# Side-chain requirements for a minibinder against an Ltp-like lipoprotein domain

A methionine at the end of a target helix was the most distinctive residue of the site: several side chains from both helices of the starting binder converged on it. The target was the Ltp-like HTH region domain-containing protein of Pseudomonadota, a putative host cell surface-exposed lipoprotein, and the binder was a 65-residue miniprotein. Nothing was measured, and all structures and binding outcomes below were computed.

Target sequence: MLSSCGEGTVDPQGSVAESGLGEASADTLAVGSVSPTEDAADAGGGANKLTFPQMNAVRSARQYLEMSGFSRAGLIQQLSSDAGDGYSVEDATVAVDSLGADWNQNAARSAQEYLEMMGFSCQGLVEQLSSDFGDRYTSEQAQYGARQAGVC

Starting binder sequence: DEFEKFKRRFREQMRAELRAFRERLREEGDDEDAEARIREFLLELMRRRNESYARFRKEYERRNQ

The site ran from a polar edge (target R59, S60, Q63 and D85), across the largely hydrophobic Y64, M67 and F70, to a second region around E113, M117, M118 and the F133 loop. At each step a script made substitutions in the baseline, meaning the best binder so far, and the variant was compared with it.

## 1. M14→L, L43→V, Y53→L and K58→P

With these substitutions, the binder was predicted to hold the target far more loosely. Binder L14 and V43 kept their contacts with target M117 and F133, respectively, but L53 no longer reached target S68, and P58 lost the lysine's hydrogen bond to the target's G84 backbone. Proline lacks the amide hydrogen a helix needs, making it a plausible, though unisolated, cause. The starting design remained the baseline.

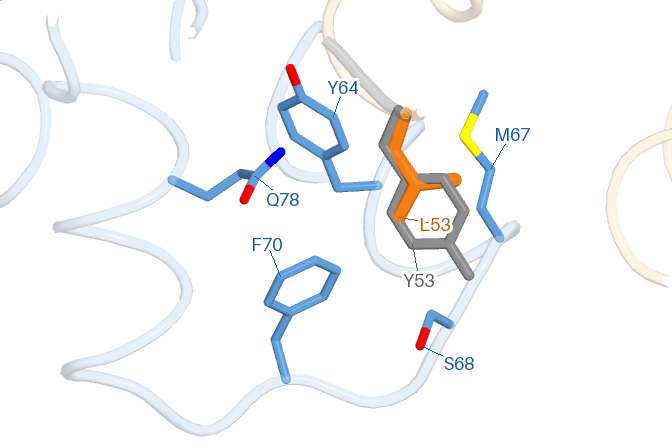
Y53→L beside target Y64, M67, S68 and F70, with the old side chain gray, the new one orange and target residues blue. The close-ups each come from a single predicted structure, whose polar contacts are dashed; some don't hold up in repeat predictions, and the text doesn't count them.

## 2. E4→Y, R39→T and R57→I

Between the baseline and this variant, neither was the better predicted binder. Position 4 stayed off the interface, and T39 gave up a salt bridge to target E127. Binder I57 still lay against target Q63 and Y64, but lost the arginine's hydrogen bonds and its salt bridge to target D85. These polar links appeared dispensable, perhaps because water competes for exposed groups. The baseline stood.

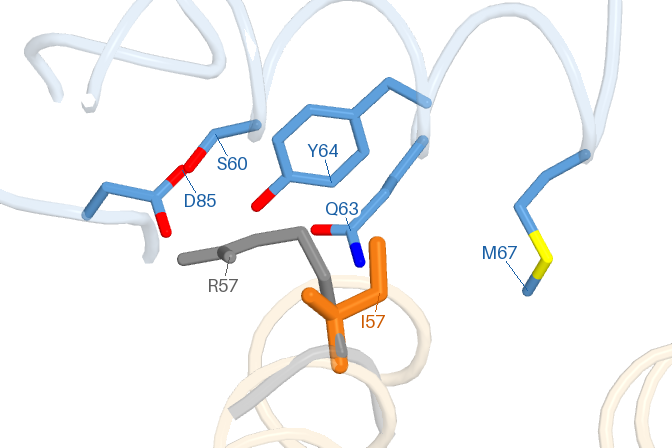
R57→I with target S60, Q63, Y64, M67 and D85.

## 3. E35→P and M46→H

Introduced into the baseline, this pair boosted computed binding. Position 35 lay off the interface before and after. Binder M46 had rested on target Y114, whereas H46 lay against target G134 and D135 and hydrogen-bonded to the aspartate. A polar ring plausibly suited this acidic loop, although the proline may also have contributed. Both substitutions were carried forward.

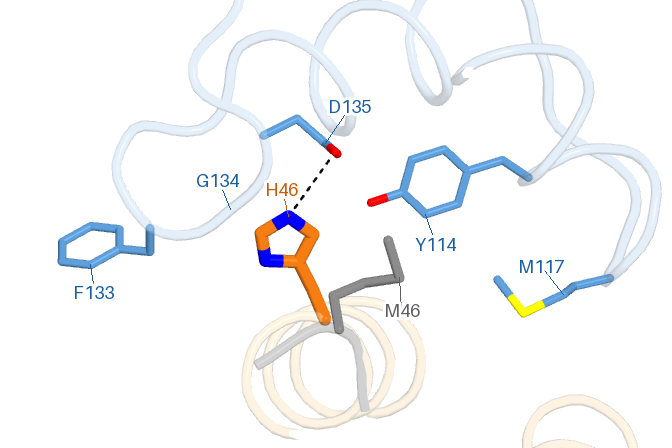
M46→H with target Y114, G134 and D135.

## 4. R15→T and L18→F

It appeared that these substitutions left predicted affinity lower. Binder T15 was too short to keep the arginine's hydrogen bond to the target's E116 backbone, and F18 touched target M118 but no longer M117. The binder moved on the target, and its I38 lost M118. The rigid ring may have fitted the methionine pair less well than leucine. Neither substitution was kept.

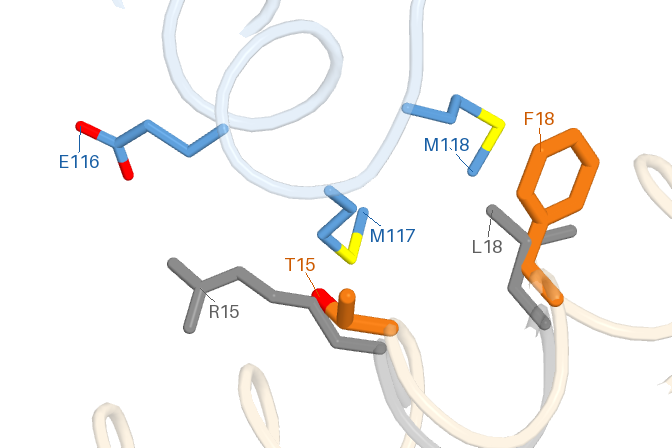
L18→F and R15→T with target E116, M117 and M118.

## 5. R39→T, L43→A, N50→L and Y53→L

This variant was modelled as binding much more weakly. Binder T39 was clear of the target, L50 added contact with target F70, and L53 again fell short of target S68. Binder A43 only grazed target F133, and I38 lost target M118. As in step 1, a smaller residue 43 accompanied a large loss, suggesting that the F133 loop needed covering. The baseline was unchanged.

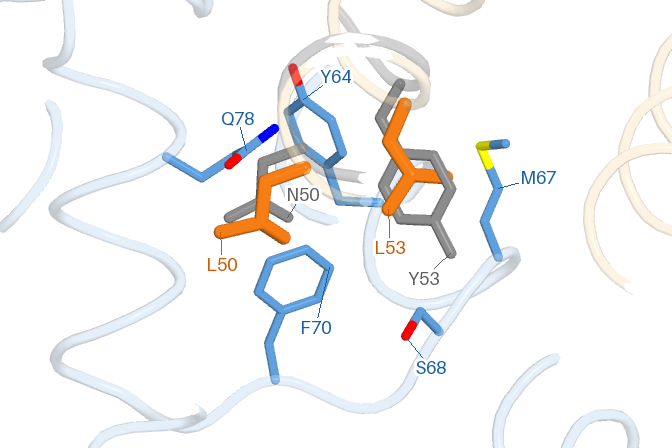
Y53→L and N50→L with target Y64, M67, F70 and Q78, the old binder overlaid on the new pose.

## 6. L42→F, Y53→E and Y60→A

Of the baseline and this variant, the baseline was by far the better predicted binder, and it stayed. The variant docked differently: its F42 met target Y114, M117 and M118, leaving the leucine's partners F120 and Q128. Binder E53 lost all the tyrosine's contacts, and A60 gave up a marginal one with target Q63. A carboxylate was probably a poor match for the target's hydrophobic M67 patch.

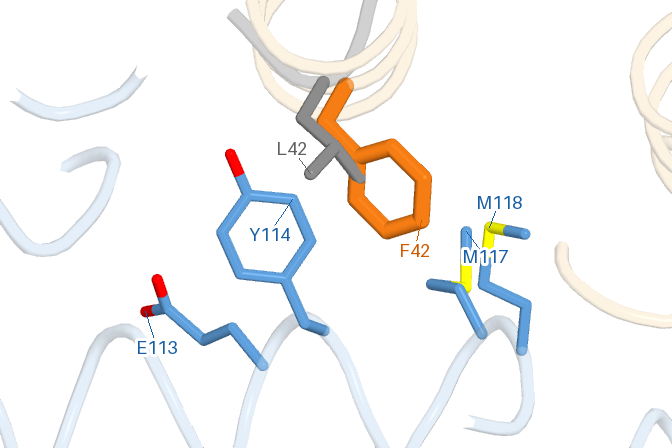
L42→F with target Y114, M117 and M118, the old binder overlaid on the new pose.

## 7. F6→Q, I38→V and E61→G

These substitutions severely impaired computed binding and were discarded. No reliable complex emerged, so the new contacts could not be read. In the baseline, binder F6 had brushed target M67, I38 had covered M118, and E61 had bonded to target R59 and Q63. Losing those contacts, or weakening the binder's helix with glycine, could have been responsible.

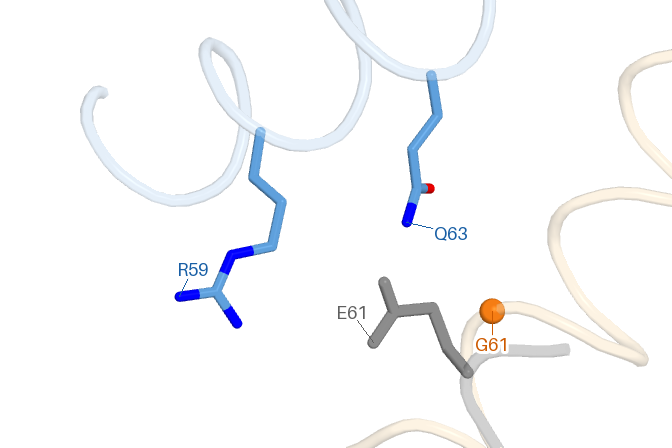
E61→G with target R59 and Q63.

## 8. M14→Q, R15→K, L43→Y and Q65→N

It appeared that this set left predicted affinity higher. Binder L43 had touched only target F133, whereas Y43 spread across Q128, S131, F133 and G134 and hydrogen-bonded to S131. Binder Q14 remained marginal, K15 kept target M117 but lost the E116 backbone, and N65 stayed off the interface. The broad aromatic contact was the likeliest source of the gain, though it was not isolated. All four entered the baseline.

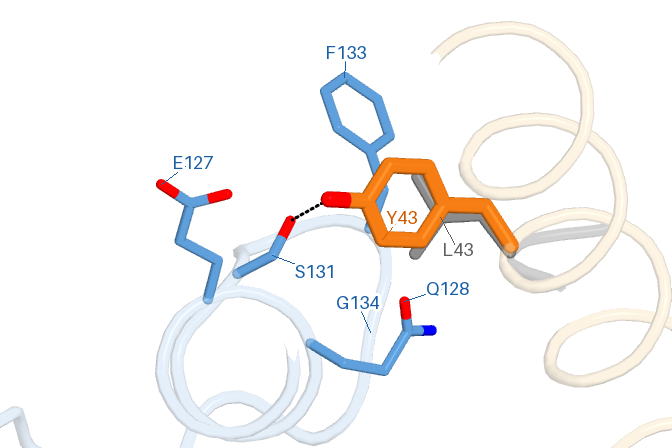
L43→Y with target Q128, S131, F133 and G134.

## 9. E12→A, N50→L and Y53→L

This variant was predicted to bind much like the baseline, which was retained. Position 12 lay off the interface. Binder L50 kept the backbone hydrogen bond to target Q78 and gained F70, while L53 kept target Y64, M67 and F70 but lost S68. Both leucines had appeared in step 5, so that loss probably reflected the accompanying substitutions or the different background.

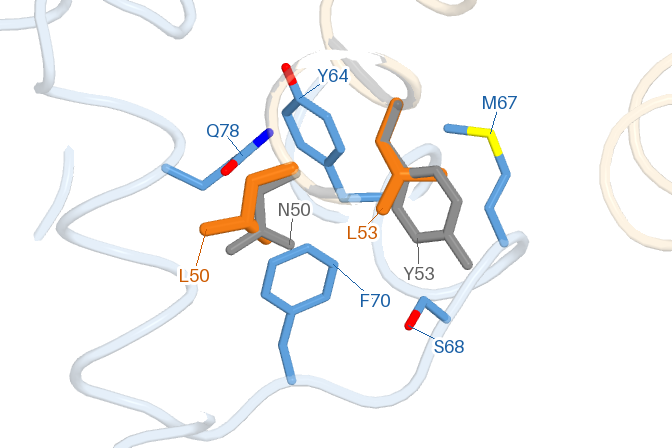
Y53→L and N50→L with target Y64, M67, S68, F70 and Q78, the old binder overlaid on the new pose.

## 10. L18→A, R39→N and E51→Q

Of the two designs, the baseline was the better predicted binder and was kept. Positions 39 and 51 had made only glancing contacts. Binder A18 still touched target M117 but could not reach M118, which binder I38 also lost. Together with step 4, this suggested that position 18 needed a side chain spanning both methionines.

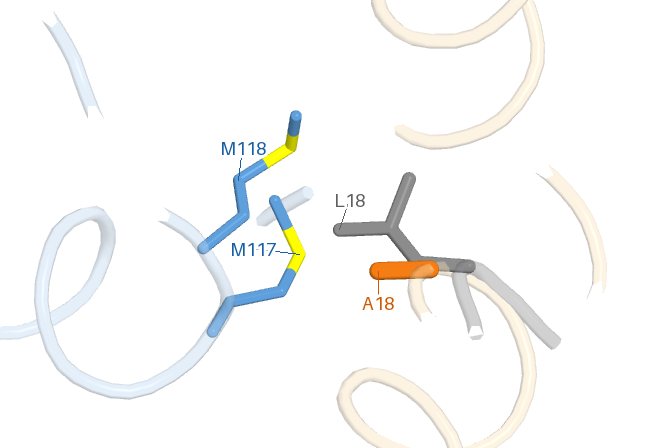
L18→A with target M117 and M118.

## 11. F3→W, L45→R, Y53→P and A54→L

Together these substitutions sharply reduced computed binding, and none was kept. The variant could not be placed on the target with confidence. In the baseline, binder F3 had met target Q63 and M67, L45 had skimmed M117, Y53 had covered the M67 patch and A54 had sat against G84. A mid-helix proline and extra bulk at position 54 were both plausible causes.

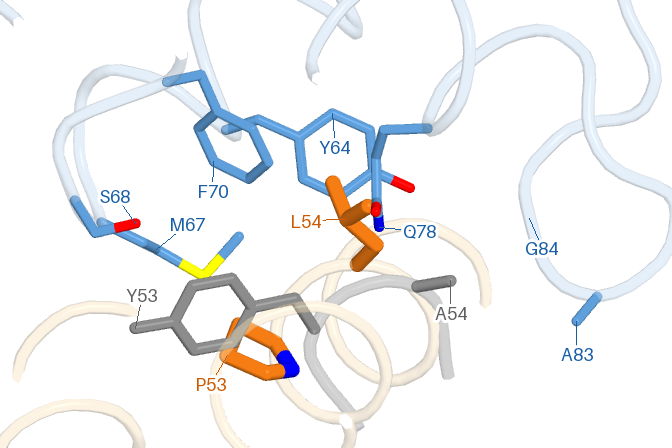
Y53→P and A54→L with target Y64, M67, F70 and G84, the variant overlaid on the earlier pose.

## 12. E4→Q and Y53→L

This pair appeared to leave predicted affinity where it was, and the baseline stood. Binder Q4 merely brushed target E66, making this nearly a test of position 53 alone. Leucine again kept target Y64, M67 and F70 without S68, implying that hydrophobic coverage mattered more than the tyrosine's ring or hydroxyl.

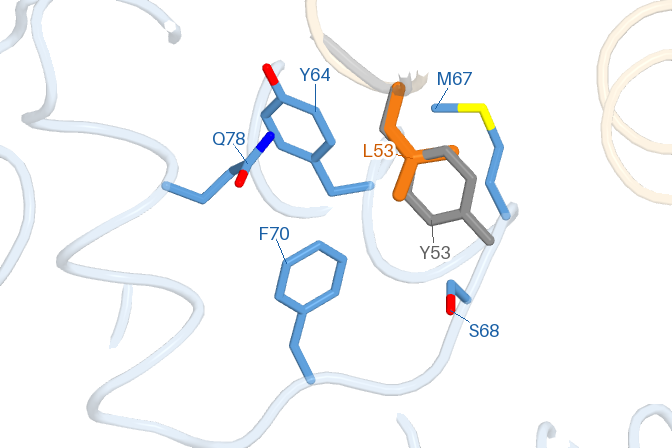
Y53→L with target Y64, M67, S68 and F70, the old binder overlaid on the new pose.

## 13. K7→Y, H46→R and R49→Y

With these substitutions, modelled binding was far looser. Binder R46 formed salt bridges to target E113 and D135 and took over the S68 hydrogen bond that Y49 could not keep. However, the binder slid, Y7 lost target E66 and M67, and binder F3 and F6 also left M67. New charge pairs apparently did not compensate for uncovering that methionine. The variant was dropped.

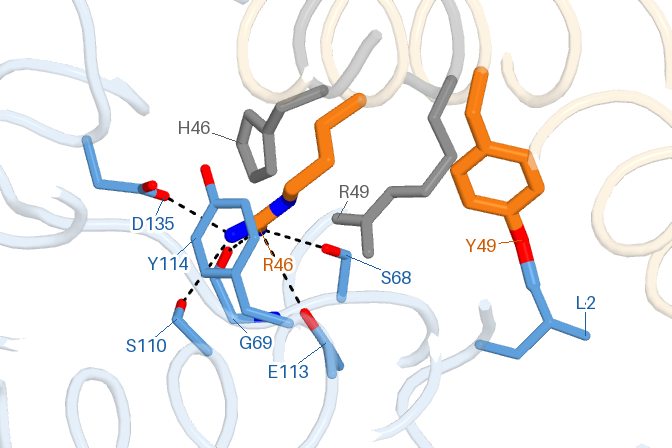
H46→R and R49→Y with target S68, E113, Y114 and D135, the old binder overlaid on the new pose.

## 14. L42→H, L45→F, Y53→M and R57→T

The baseline was predicted to bind far better than this variant, and it remained in place. Binder M53 preserved the tyrosine's contacts, F45 stayed marginal, and T57 retained only target Q63. Binder H42 hydrogen-bonded to target Q128 but lost F120, while Y43 lost its S131 hydrogen bond. Since step 2 had tolerated replacing R57, suspicion fell partly on position 42, though threonine also suits helices poorly.

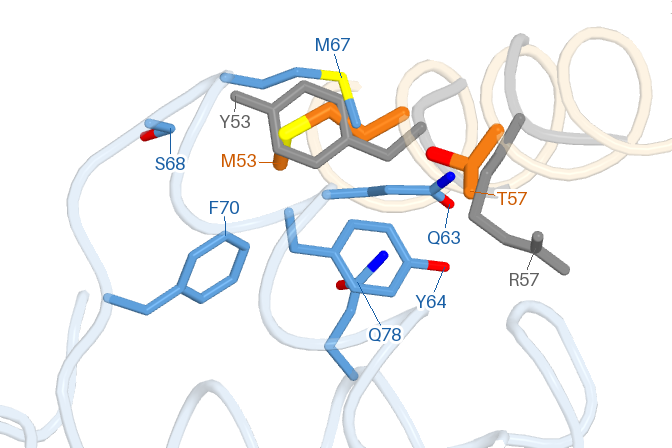
Y53→M and R57→T with target Q63, Y64, M67 and F70, the old binder overlaid on the new pose.

## 15. R11→E and F56→M

This pair greatly impaired computed binding and was rejected. Binder R11 had formed a salt bridge to target E113 and a hydrogen bond to the M67 backbone, and F56 had leaned on M67. Neither replacement held a lasting contact, and the binder settled in another orientation. Repulsion from target E113 and E116 was a reasonable explanation.

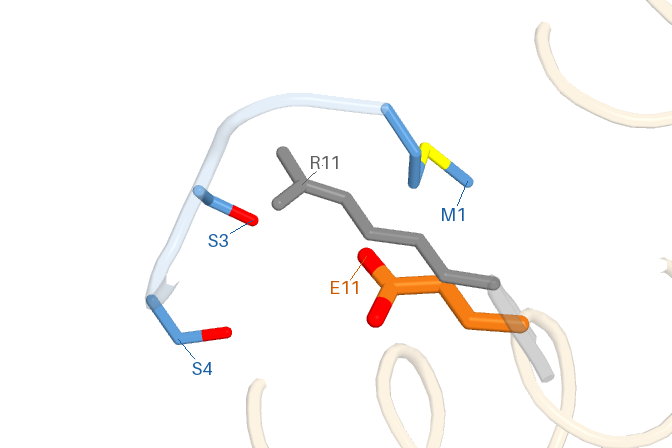
R11→E with target M1, S3 and S4, the old binder overlaid on the new pose.

## 16. F3→L, R49→E, A54→V and F56→Y

These substitutions appeared to leave predicted affinity much lower. The binder was displaced: its L3 and Y56 lost target M67, and V54 moved from target G84 to Y64. Binder E49 exchanged the hydrogen bond to target S68 for contact with M67. As in step 15, an acid had replaced an arginine near target E113, which may have driven the loss. The baseline was retained.

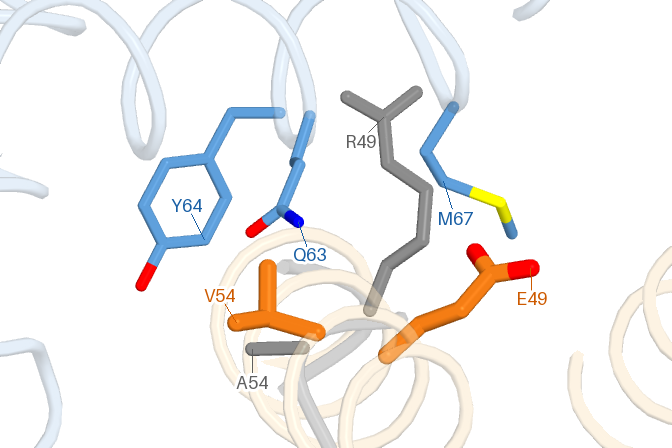
A54→V and R49→E with target Q63, Y64 and M67, the old binder overlaid on the new pose.

## 17. F3→L, K7→A and R39→T

This variant was predicted to bind more tightly and became the baseline. Binder L3 kept target Q63 and M67, A7 kept M67 but lost the E66 backbone hydrogen bond, and T39 stood clear of the target. Elsewhere, binder R11 gained a hydrogen bond to target S68, K15 one to the E116 backbone, and R49 a salt bridge to E113. Smaller side chains may have let the first helix seat better.

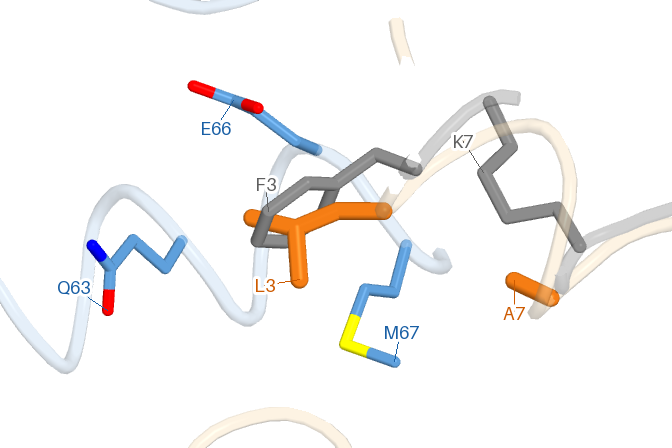
F3→L and K7→A with target Q63, E66 and M67, the old binder overlaid on the new pose.

## 18. R11→H, Y43→F, H46→Y and K58→H

Neither this variant nor the baseline was the better predicted binder, so the baseline stayed. Binder H11 lost the salt bridge to target E113 but hydrogen-bonded to E116, and H58 kept the target's G84 backbone while adding D85. Binder F43 and Y46 covered the same loop residues as their predecessors. Losing the S131 hydrogen bond carried no evident cost, suggesting that the ring at position 43 mattered more than its hydroxyl.

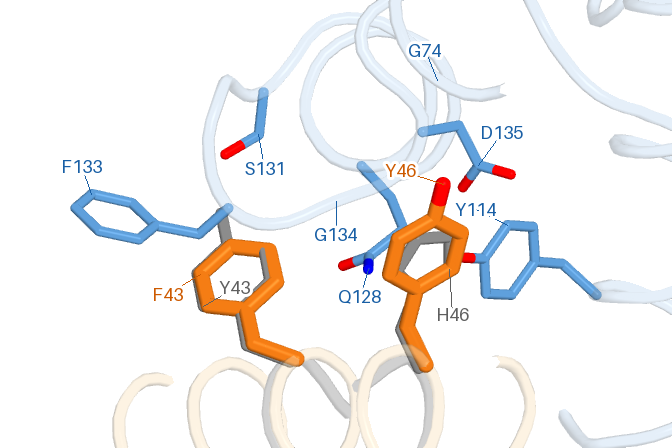
Y43→F and H46→Y with target Q128, S131, F133, G134 and D135.

## What the target wanted from a binder

The best design came from step 17 and carried the substitutions of steps 3, 8 and 17. It was predicted to bind far better than the starting design, with a confidently modelled interface.

Final binder sequence: DELEKFARRFREQQKAELRAFRERLREEGDDEDAPARITEFLYELHRRRNESYARFRKEYERRNN

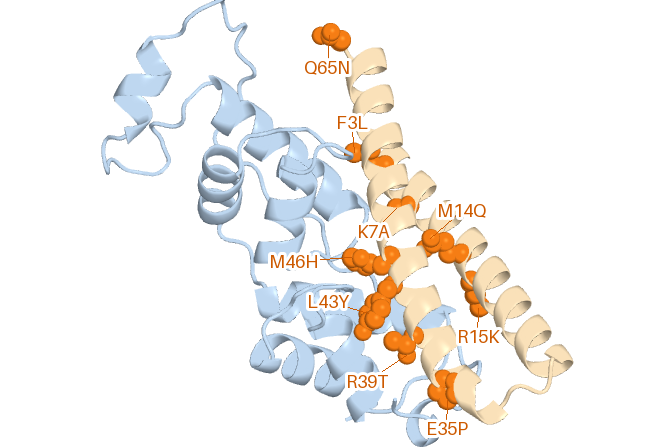
The final complex, with the target pale blue, the binder pale orange and side chains differing from the start as orange spheres.

Because substitutions came in groups, each preference remained an inference. The predictions favored hydrophobic cover over target M67 and its neighbors, with tyrosine or leucine at binder position 53, leucine at 3 and alanine at 7. They favored aliphatic residues at binder positions 18, 38 and 42, against target M117, M118 and F120. Along the target's F133 loop, they favored an aromatic residue at binder position 43 and histidine or tyrosine at 46.

Near target E113 and S68, the predictions favored arginine at binder positions 11 and 49, with histidine tolerated at 11. The salt bridges from binder positions 39 and 57 appeared optional. Features to avoid, judging from the variants predicted to bind worse, were acids at binder positions 11, 49 and 53, smaller residues at 18 and 43, rings at 18 and 42, added bulk at 54, and proline or glycine within the contacting stretch of the second helix.